Researcher: The target is the 3-ketoacyl-[acyl-carrier-protein] reductase beta subunit from Amniota.

Target sequence: MEKRLGQVNFLVNAAGINRDSLLVRTKTEDMLSQLHTNLLGSMLTCRAAVRTMIQQQGGSIVNVGSIVGLKGNSGQSVYSASKAGVVGFSRALAKEVGRKKIRVNVVAPGFVYTDMTKDLKEEHLKKHIPLGRFGEAIEVAHAVVFLLESPYITGHVLVVDGGLQLTM

Starting minibinder sequence: MIKAKKFKLPDGINVIKITLDDDDVDEEDFEKLRKKLREILEKAKKKGKGPSSSAIGINLAVEFVEKVVKKIEKKGILKSLFIKPIN

This is the structural model for those sequences.
């Protein structure tokens, strides 16, 4: 089954989807899509990678969460649930596989520039960020690489949010 | 060079295996990687499965993946990296 992967040194579960809406207007299909892609998908890739990593006696996994998985955000209840679930899953898995020399960590970004175009929503949102700006993809990547290569860190949630959590 | 290959896991989840074998990686390798990731994003958008305008989505995954690979390549120790960009 997972024999097709070959050697697996690192796994990064990076992207997810969101379908923002107030809960009362959220379609069940969009609930399932977010849970399936963001949470179940990460569990399935981890399961496949861990099978190989156990045989290798080593590996490192970083799951990209979100600050809203820790704090919640209005209009993002299902998205927030999916990202909170990644934290619980990651911590449990880290305990389960640590003796096999496999580490599992989470990076929880805040707002990150995605296409280098500013808009009115972006300007409004950054006023709540202590560092006064969105993060850059490289800054999230730096945190991911730090966790991937840190041999004594497992089960950790590293927030990369410019201080946003302090004002949410 | 950088080799990027798409897999479909038995449960329908797509992953991208990125392999950095032996030699130096140049900007053409990264351009090919960016192009591949963007193709995946465009396909997902046509099927209505792409990220919304406000989230860490496939666009973050493209820039993010490239920057992760560059940092790992500079350290000289990478055999395989698997990334789940989107379902």

Modeller: Every structure and binding outcome here is a computed prediction, not a measurement.

Researcher: Characterise the effect of L9I with S80N on binding.

Modeller: Binder Leu9 rests against target Thr45 and Ala48, while binder Ser80 hydrogen-bonds to target Gln7, Asn9 and Phe10. The predicted effect is strongly unfavourable. No reliable pose emerges, so neither substitution can be singled out, and the start remains the incumbent.

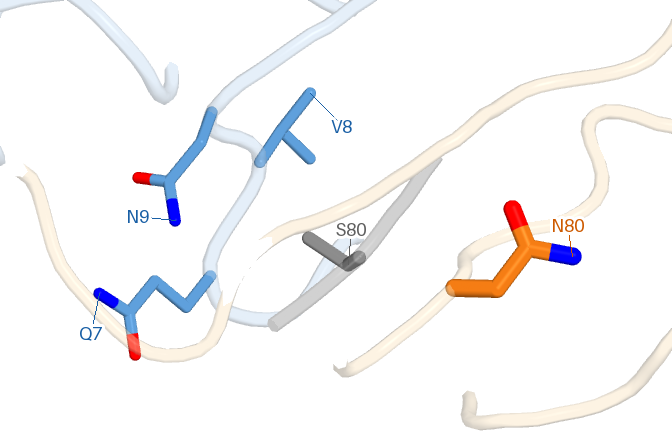
S80N beside target Gln7, Val8 and Asn9, with the old side chain gray, the new one orange and target residues blue. In every panel, a dashed line is a polar contact in that particular model; the text goes by what most predictions agree on, which may be fewer bonds.

Researcher: Up, down or flat: how does K71T with I77L affect binding?

Modeller: Binder Lys71, in helix 2, contacts target His142 and Val145; the binder's loop residue Ile77 grazes target Phe10. Predicted binding goes up, making this the incumbent. Thr71 keeps both contacts, Leu77 reaches target Glu149, and binder Lys75 gains target Val145, suggesting snugger packing around the helix end.

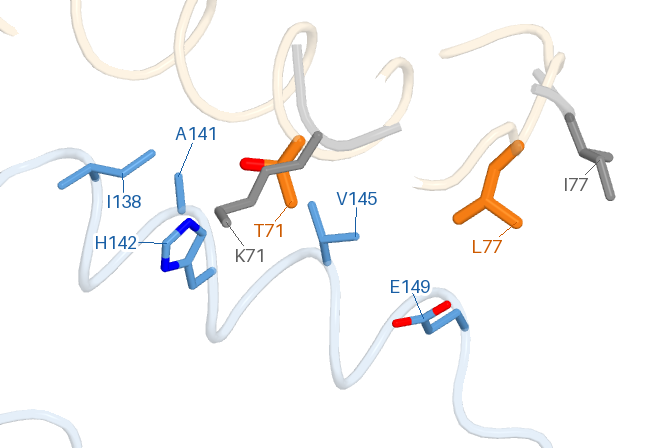
K71T and I77L near target His142, Val145 and Glu149.

Researcher: Say what F82P with K84N does to the interaction.

Modeller: In binder strand 3, Phe82 pairs backbones with target Phe10 and Val12, and Lys84 with target Val12 and Ala15. The modelled interaction loosens greatly, leaving no dependable pose. Proline lacks a backbone amide hydrogen, so it may break that pairing.

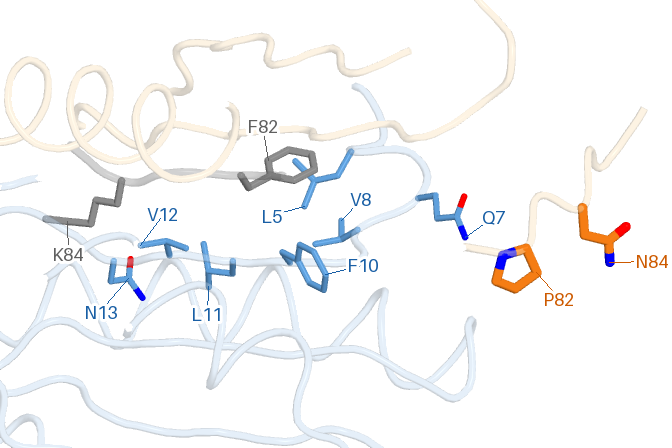
F82P and K84N, laid onto the incumbent's pose, near target Phe10, Val12 and Asn13.

Researcher: Is binding preserved with K5G and I72V?

Modeller: Binder Lys5 has no lasting target contact; binder Ile72 meets target Phe10 and Val145. No, predicted binding is sharply reduced, and the placement is uncertain. Glycine might destabilise strand 1, and valine might underfill a hydrophobic patch.

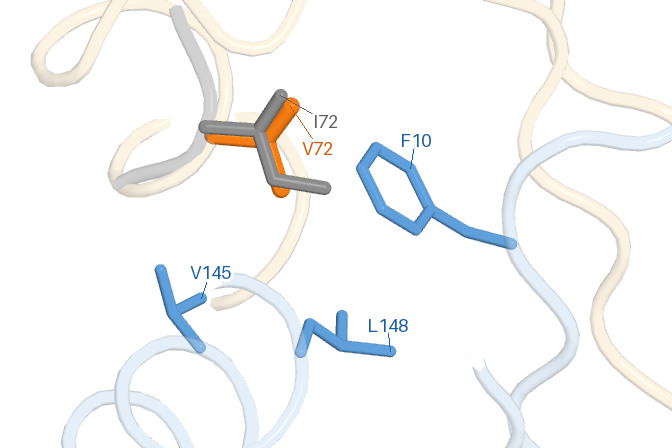
I72V near target Phe10, Val145 and Leu148.

Researcher: Should N59I with L77I count as a downgrade or an upgrade?

Modeller: Binder Asn59 touches target Asp115, and binder Leu77 touches target Glu149. It is a predicted downgrade. Neither isoleucine holds a steady contact, and either loss could matter.

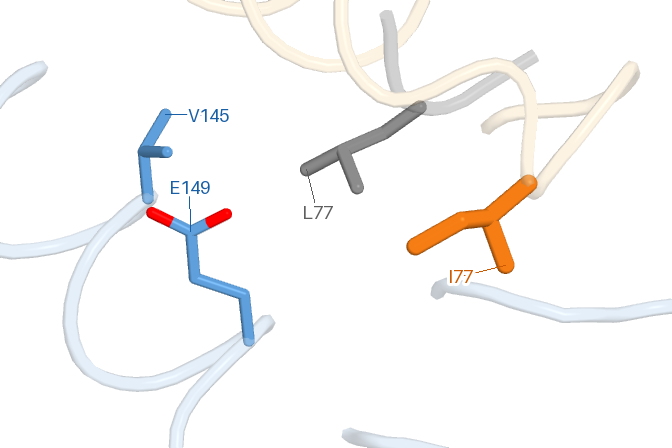
L77I near target Val145 and Glu149.

Researcher: Evaluate I72L with F82Y against the incumbent.

Modeller: Binder Ile72 lies against target Phe10 and Val145, and binder Phe82 against target Leu5 and Val8. The variant is predicted to outperform the incumbent by far, and replaces it. Leu72 adds target Leu148, while Tyr82 adds a hydrogen bond to the backbone of target Gly6. Both keep their earlier packing, so leucine's shape, tyrosine's hydroxyl or both may help.

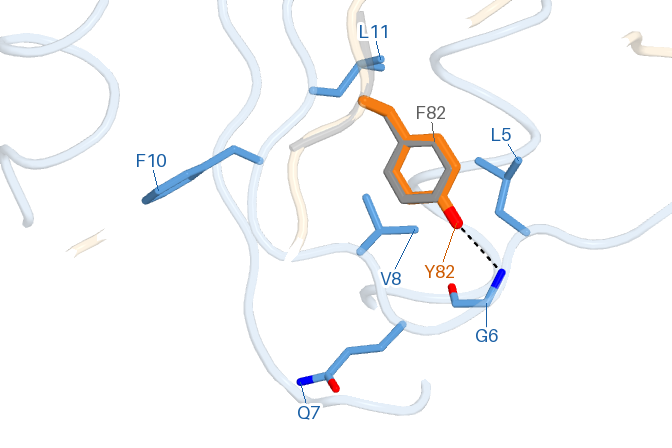
F82Y near target Leu5, Gly6 and Val8.

Researcher: How would you characterise V15A with K79Q?

Modeller: Binder Val15 and Lys79 only brush target Thr45 and Asn9, respectively. The prediction is unfavourable: binding suffers. Gln79 hydrogen-bonds to target Gln7, but binder Lys84 loses target Gly41 and Thr45. Perhaps the smaller alanine gives neighbouring side chains less support.

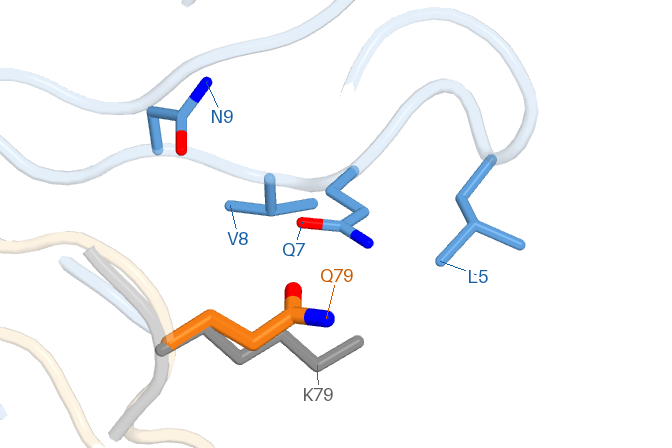
K79Q near target Gln7 and Asn9.

Researcher: Is binding up, down or flat with F7N and S80A?

Modeller: Binder Phe7 leans on target Leu5, and the hydroxyl of binder Ser80 bonds to the backbone of target Gln7. Predicted binding is far down, with no trustworthy pose. Removing either the ring or the hydroxyl could be responsible.

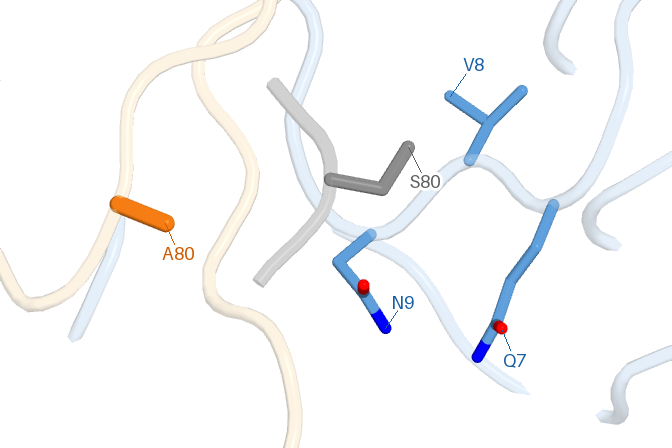
S80A, laid onto the incumbent's pose, near target Gln7, Val8 and Asn9.

Researcher: What do P10D and K79I do to the interaction?

Modeller: In the binder's loops, Pro10 contacts target Glu2 and Lys79 skims target Asn9. The computed interaction loosens. The pose shifts, Ile79 grazes target Val12, and Asp10 meets target Met1 close to the similarly charged Glu2. Binder Lys75 loses its packing against target Val145 and Glu149, which may contribute.

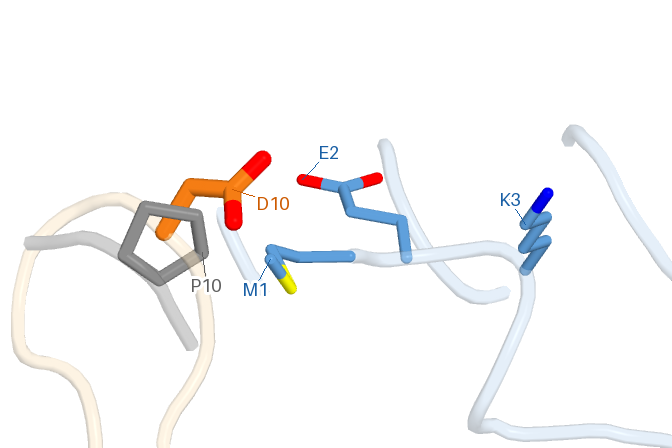
P10D near target Met1, Glu2 and Lys3.

Researcher: Does the P10R and P85K variant preserve binding?

Modeller: Binder Pro10 sits against target Glu2, and binder Pro85 lightly touches target Ala15. No, expected binding falls steeply, and no pose is convincing. With either charge at position 10 appearing in a poorer variant, lost proline rigidity is a plausible cause.

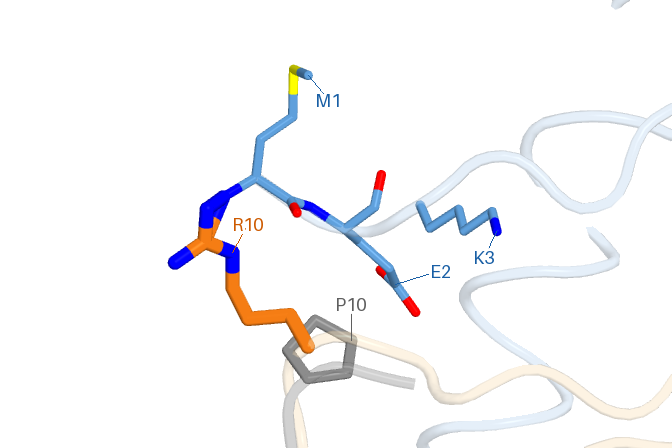
P10R near target Met1, Glu2 and Lys3.

Researcher: Is L9N with K79L an upgrade or a downgrade?

Modeller: Binder Leu9 contacts target Thr45, and binder Lys79 brushes target Asn9. The prediction is a large downgrade. In a shifted pose, Leu79 reaches target Val12, Asn9 hardly meets target Leu44 and Thr45, and binder Ser80 loses hydrogen bonds. Polar asparagine probably replaces leucine's packing poorly.

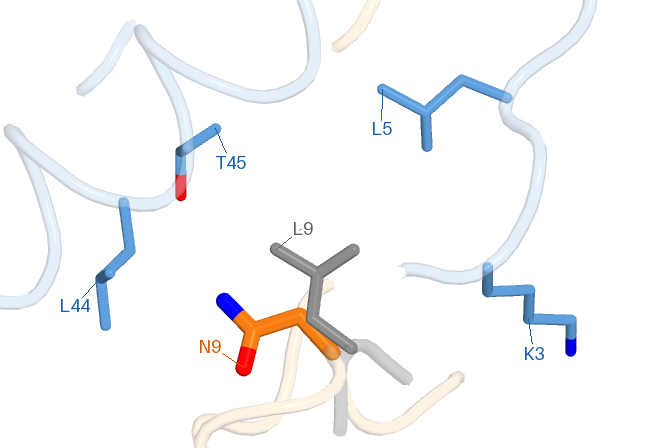
L9N near target Leu44 and Thr45.

Researcher: How does L72Y with L77I compare with the incumbent?

Modeller: Binder Leu72 nestles among target Phe10, Val145 and Leu148, with binder Leu77 against target Glu149. The variant is predicted to underperform badly. The pose moves, Tyr72 contacts target Phe10 and Glu149, and Ile77 merely grazes target Asn9. Tyrosine may be too bulky here, though L77I also appears in an earlier loss.

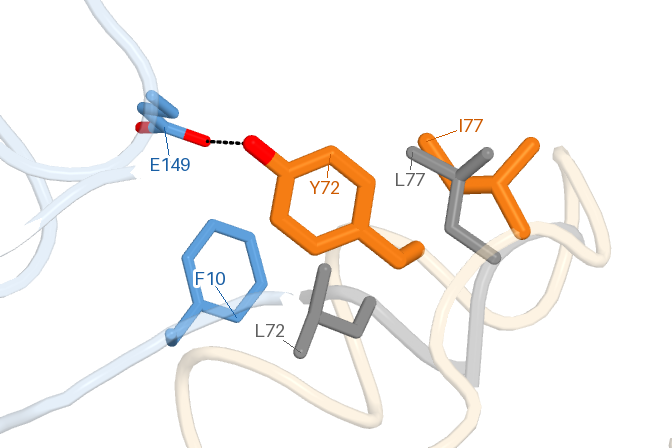
L72Y and L77I near target Phe10 and Glu149, with the old binder laid onto the new pose.

Researcher: Characterise the effect of I56V with I83L.

Modeller: Binder Ile56 contacts target Thr114 and Met116; binder Ile83 skims target Val12. The modelled effect is unfavourable. Leu83 settles against target Val12, but Val56 has no steady contact, perhaps because it is too short.

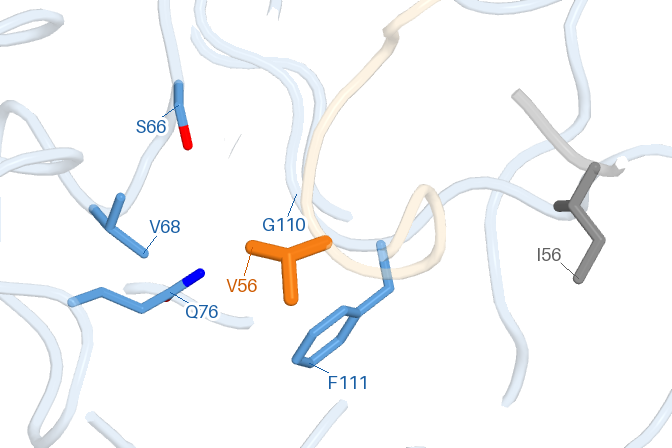
I56V with target Ser66, Val68, Gln76, Gly110 and Phe111, the old binder laid onto the new pose.

Researcher: Up, down or flat for P10K with K75G?

Modeller: Binder Pro10 touches target Glu2; binder Lys75 contacts target Val145 and forms a salt bridge with Glu149. Predicted binding goes down. Lys10 adds a backbone hydrogen bond to target Glu2, but Gly75 loses both partners. Glycine may also weaken the helix.

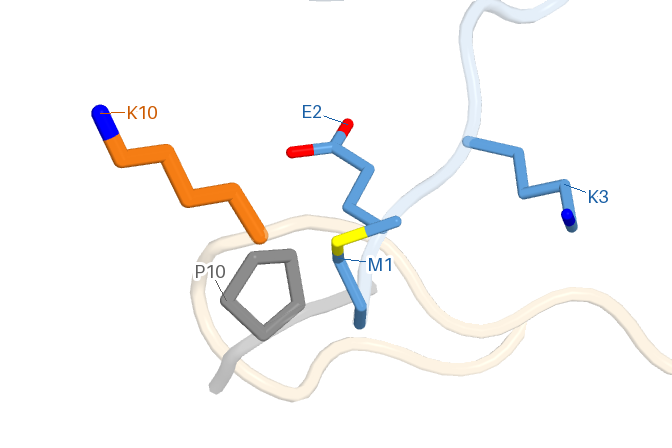
P10K near target Met1, Glu2 and Lys3.

Researcher: Say what S80Q with N87Q does to the interaction.

Modeller: Binder Ser80 bonds to the backbone of target Gln7, and binder Asn87 rests on target Thr37. The interaction is predicted to loosen. Gln80 keeps the strand pairing and touches target Gln7 without that bond, while Gln87 only brushes its surroundings. The longer side chains probably fit less well.

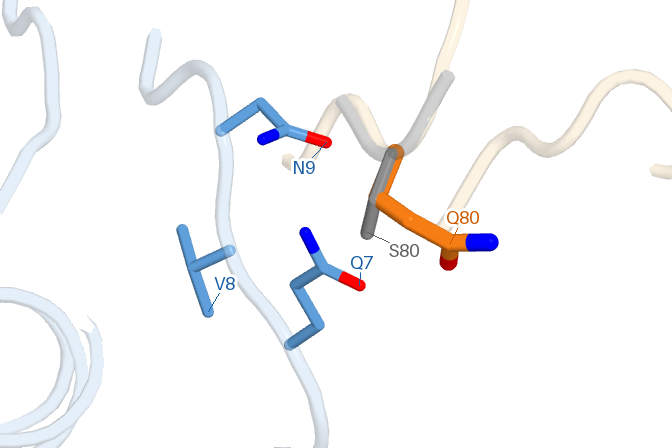
S80Q near target Gln7, Val8 and Asn9.

Researcher: Is binding preserved with L77R and K84N?

Modeller: Binder Leu77 meets target Glu149. Binder Lys84 lies along target Asn13, Ala15, Gly41 and Thr45 and bonds to the backbone of Thr37. No, computed binding is reduced. Arg77 gains a salt bridge with target Glu149 and Asn84 a hydrogen bond to target Asn13, but losing lysine's reach to target Thr37 and Gly41 may outweigh both.

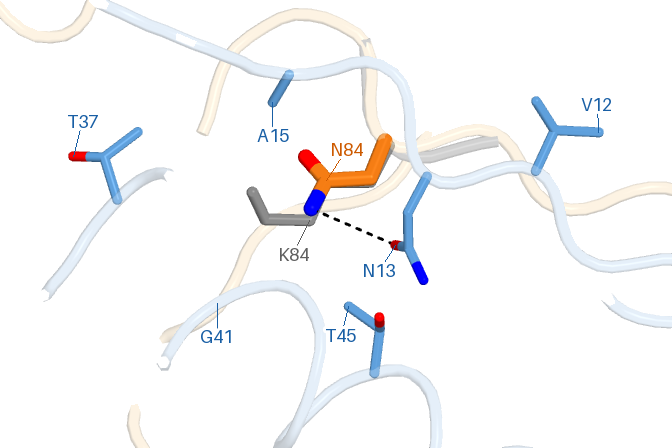
K84N near target Asn13, Thr37, Gly41 and Thr45.

Researcher: Should L60Y with K67N count as a downgrade or an upgrade?

Modeller: In binder helix 2, Leu60 touches target Thr114 and Lys67 touches target Ile138. It is a predicted upgrade and becomes the incumbent. Both contacts persist, Tyr60 adds target Val112 and Ala137, and binder Tyr82 bonds to the backbone of target Leu5. The ring's wider coverage may help, although neither substitution is isolated.

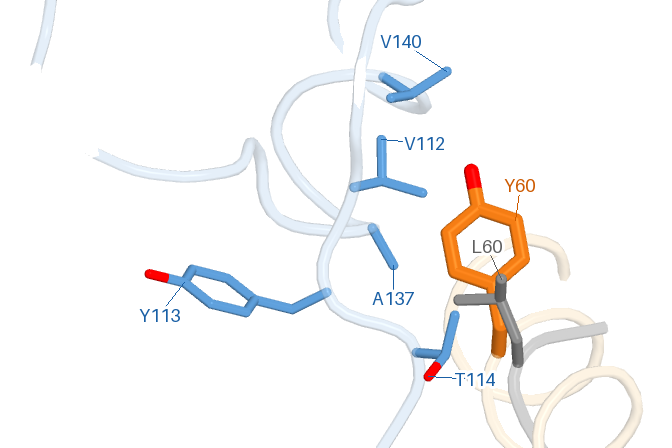
L60Y near target Val112, Thr114 and Ala137.

Researcher: Evaluate I13L with F64L against the incumbent.

Modeller: Binder Ile13 contacts target Leu44; binder Phe64 spans target Val12, Ala14, Val140, Ala141 and Val144. The variant is expected to underperform. Leu13 adds target Gly41, but Leu64 retains only target Val140 and Ala141, and binder Asn59 loses target Asp115. Leucine probably underfills the space the ring occupies.

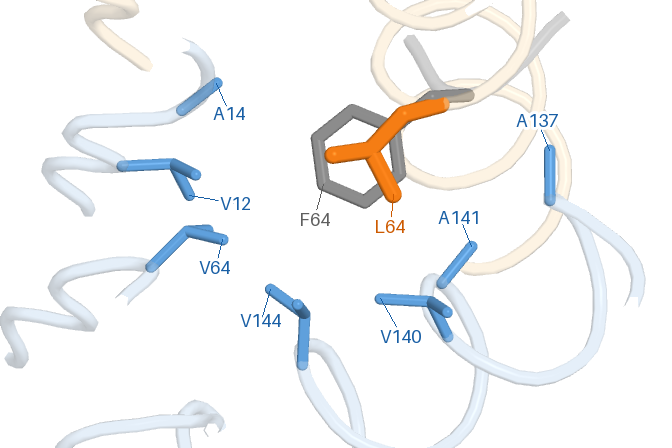
F64L near target Val12, Ala14, Val140, Ala141 and Val144.

Researcher: Which design is best overall?

Modeller: The one carrying L60Y, K67N, K71T, I72L, I77L and F82Y. It is predicted to bind far better than the start, with a confidently modelled interface.

Final sequence: MIKAKKFKLPDGINVIKITLDDDDVDEEDFEKLRKKLREILEKAKKKGKGPSSSAIGINYAVEFVENVVKTLEKKGLLKSLYIKPIN

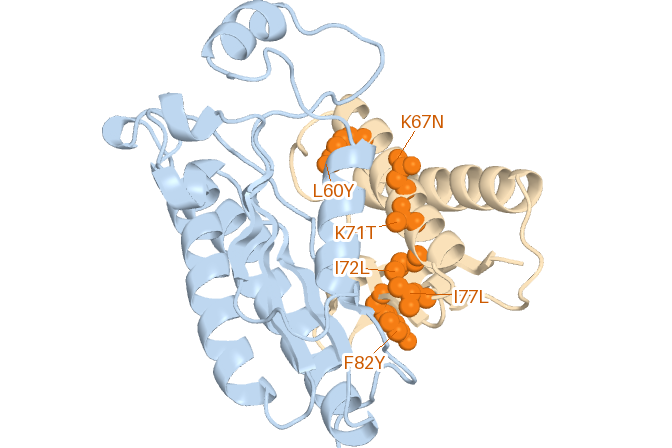
The final complex, with the target pale blue, the binder pale orange and side chains that differ from the start as orange spheres.

Researcher: What does this target want from a binder?

Modeller: The predictions favour a binder strand, positions 80 to 84, paired with the target backbone from Asn9 to Ala15. It carries a small hydroxyl at 80, tyrosine at 82 and a long lysine at 84.

They also favour a helix covering the target's hydrophobic surface, with isoleucine at 56, aromatic rings at 60 and 64, and leucine at 72. Binder Asn59 meets target Asp115, binder Lys75 and Leu77 flank target Glu149, and binder Phe7 and Leu9 cover target Leu5.

They disfavour proline within the pairing strand, replacing binder Pro10, shrinking the hydrophobic anchors or swapping them for asparagine, and valine or tyrosine at 72. Because the substitutions come in pairs, each single-position preference remains an inference.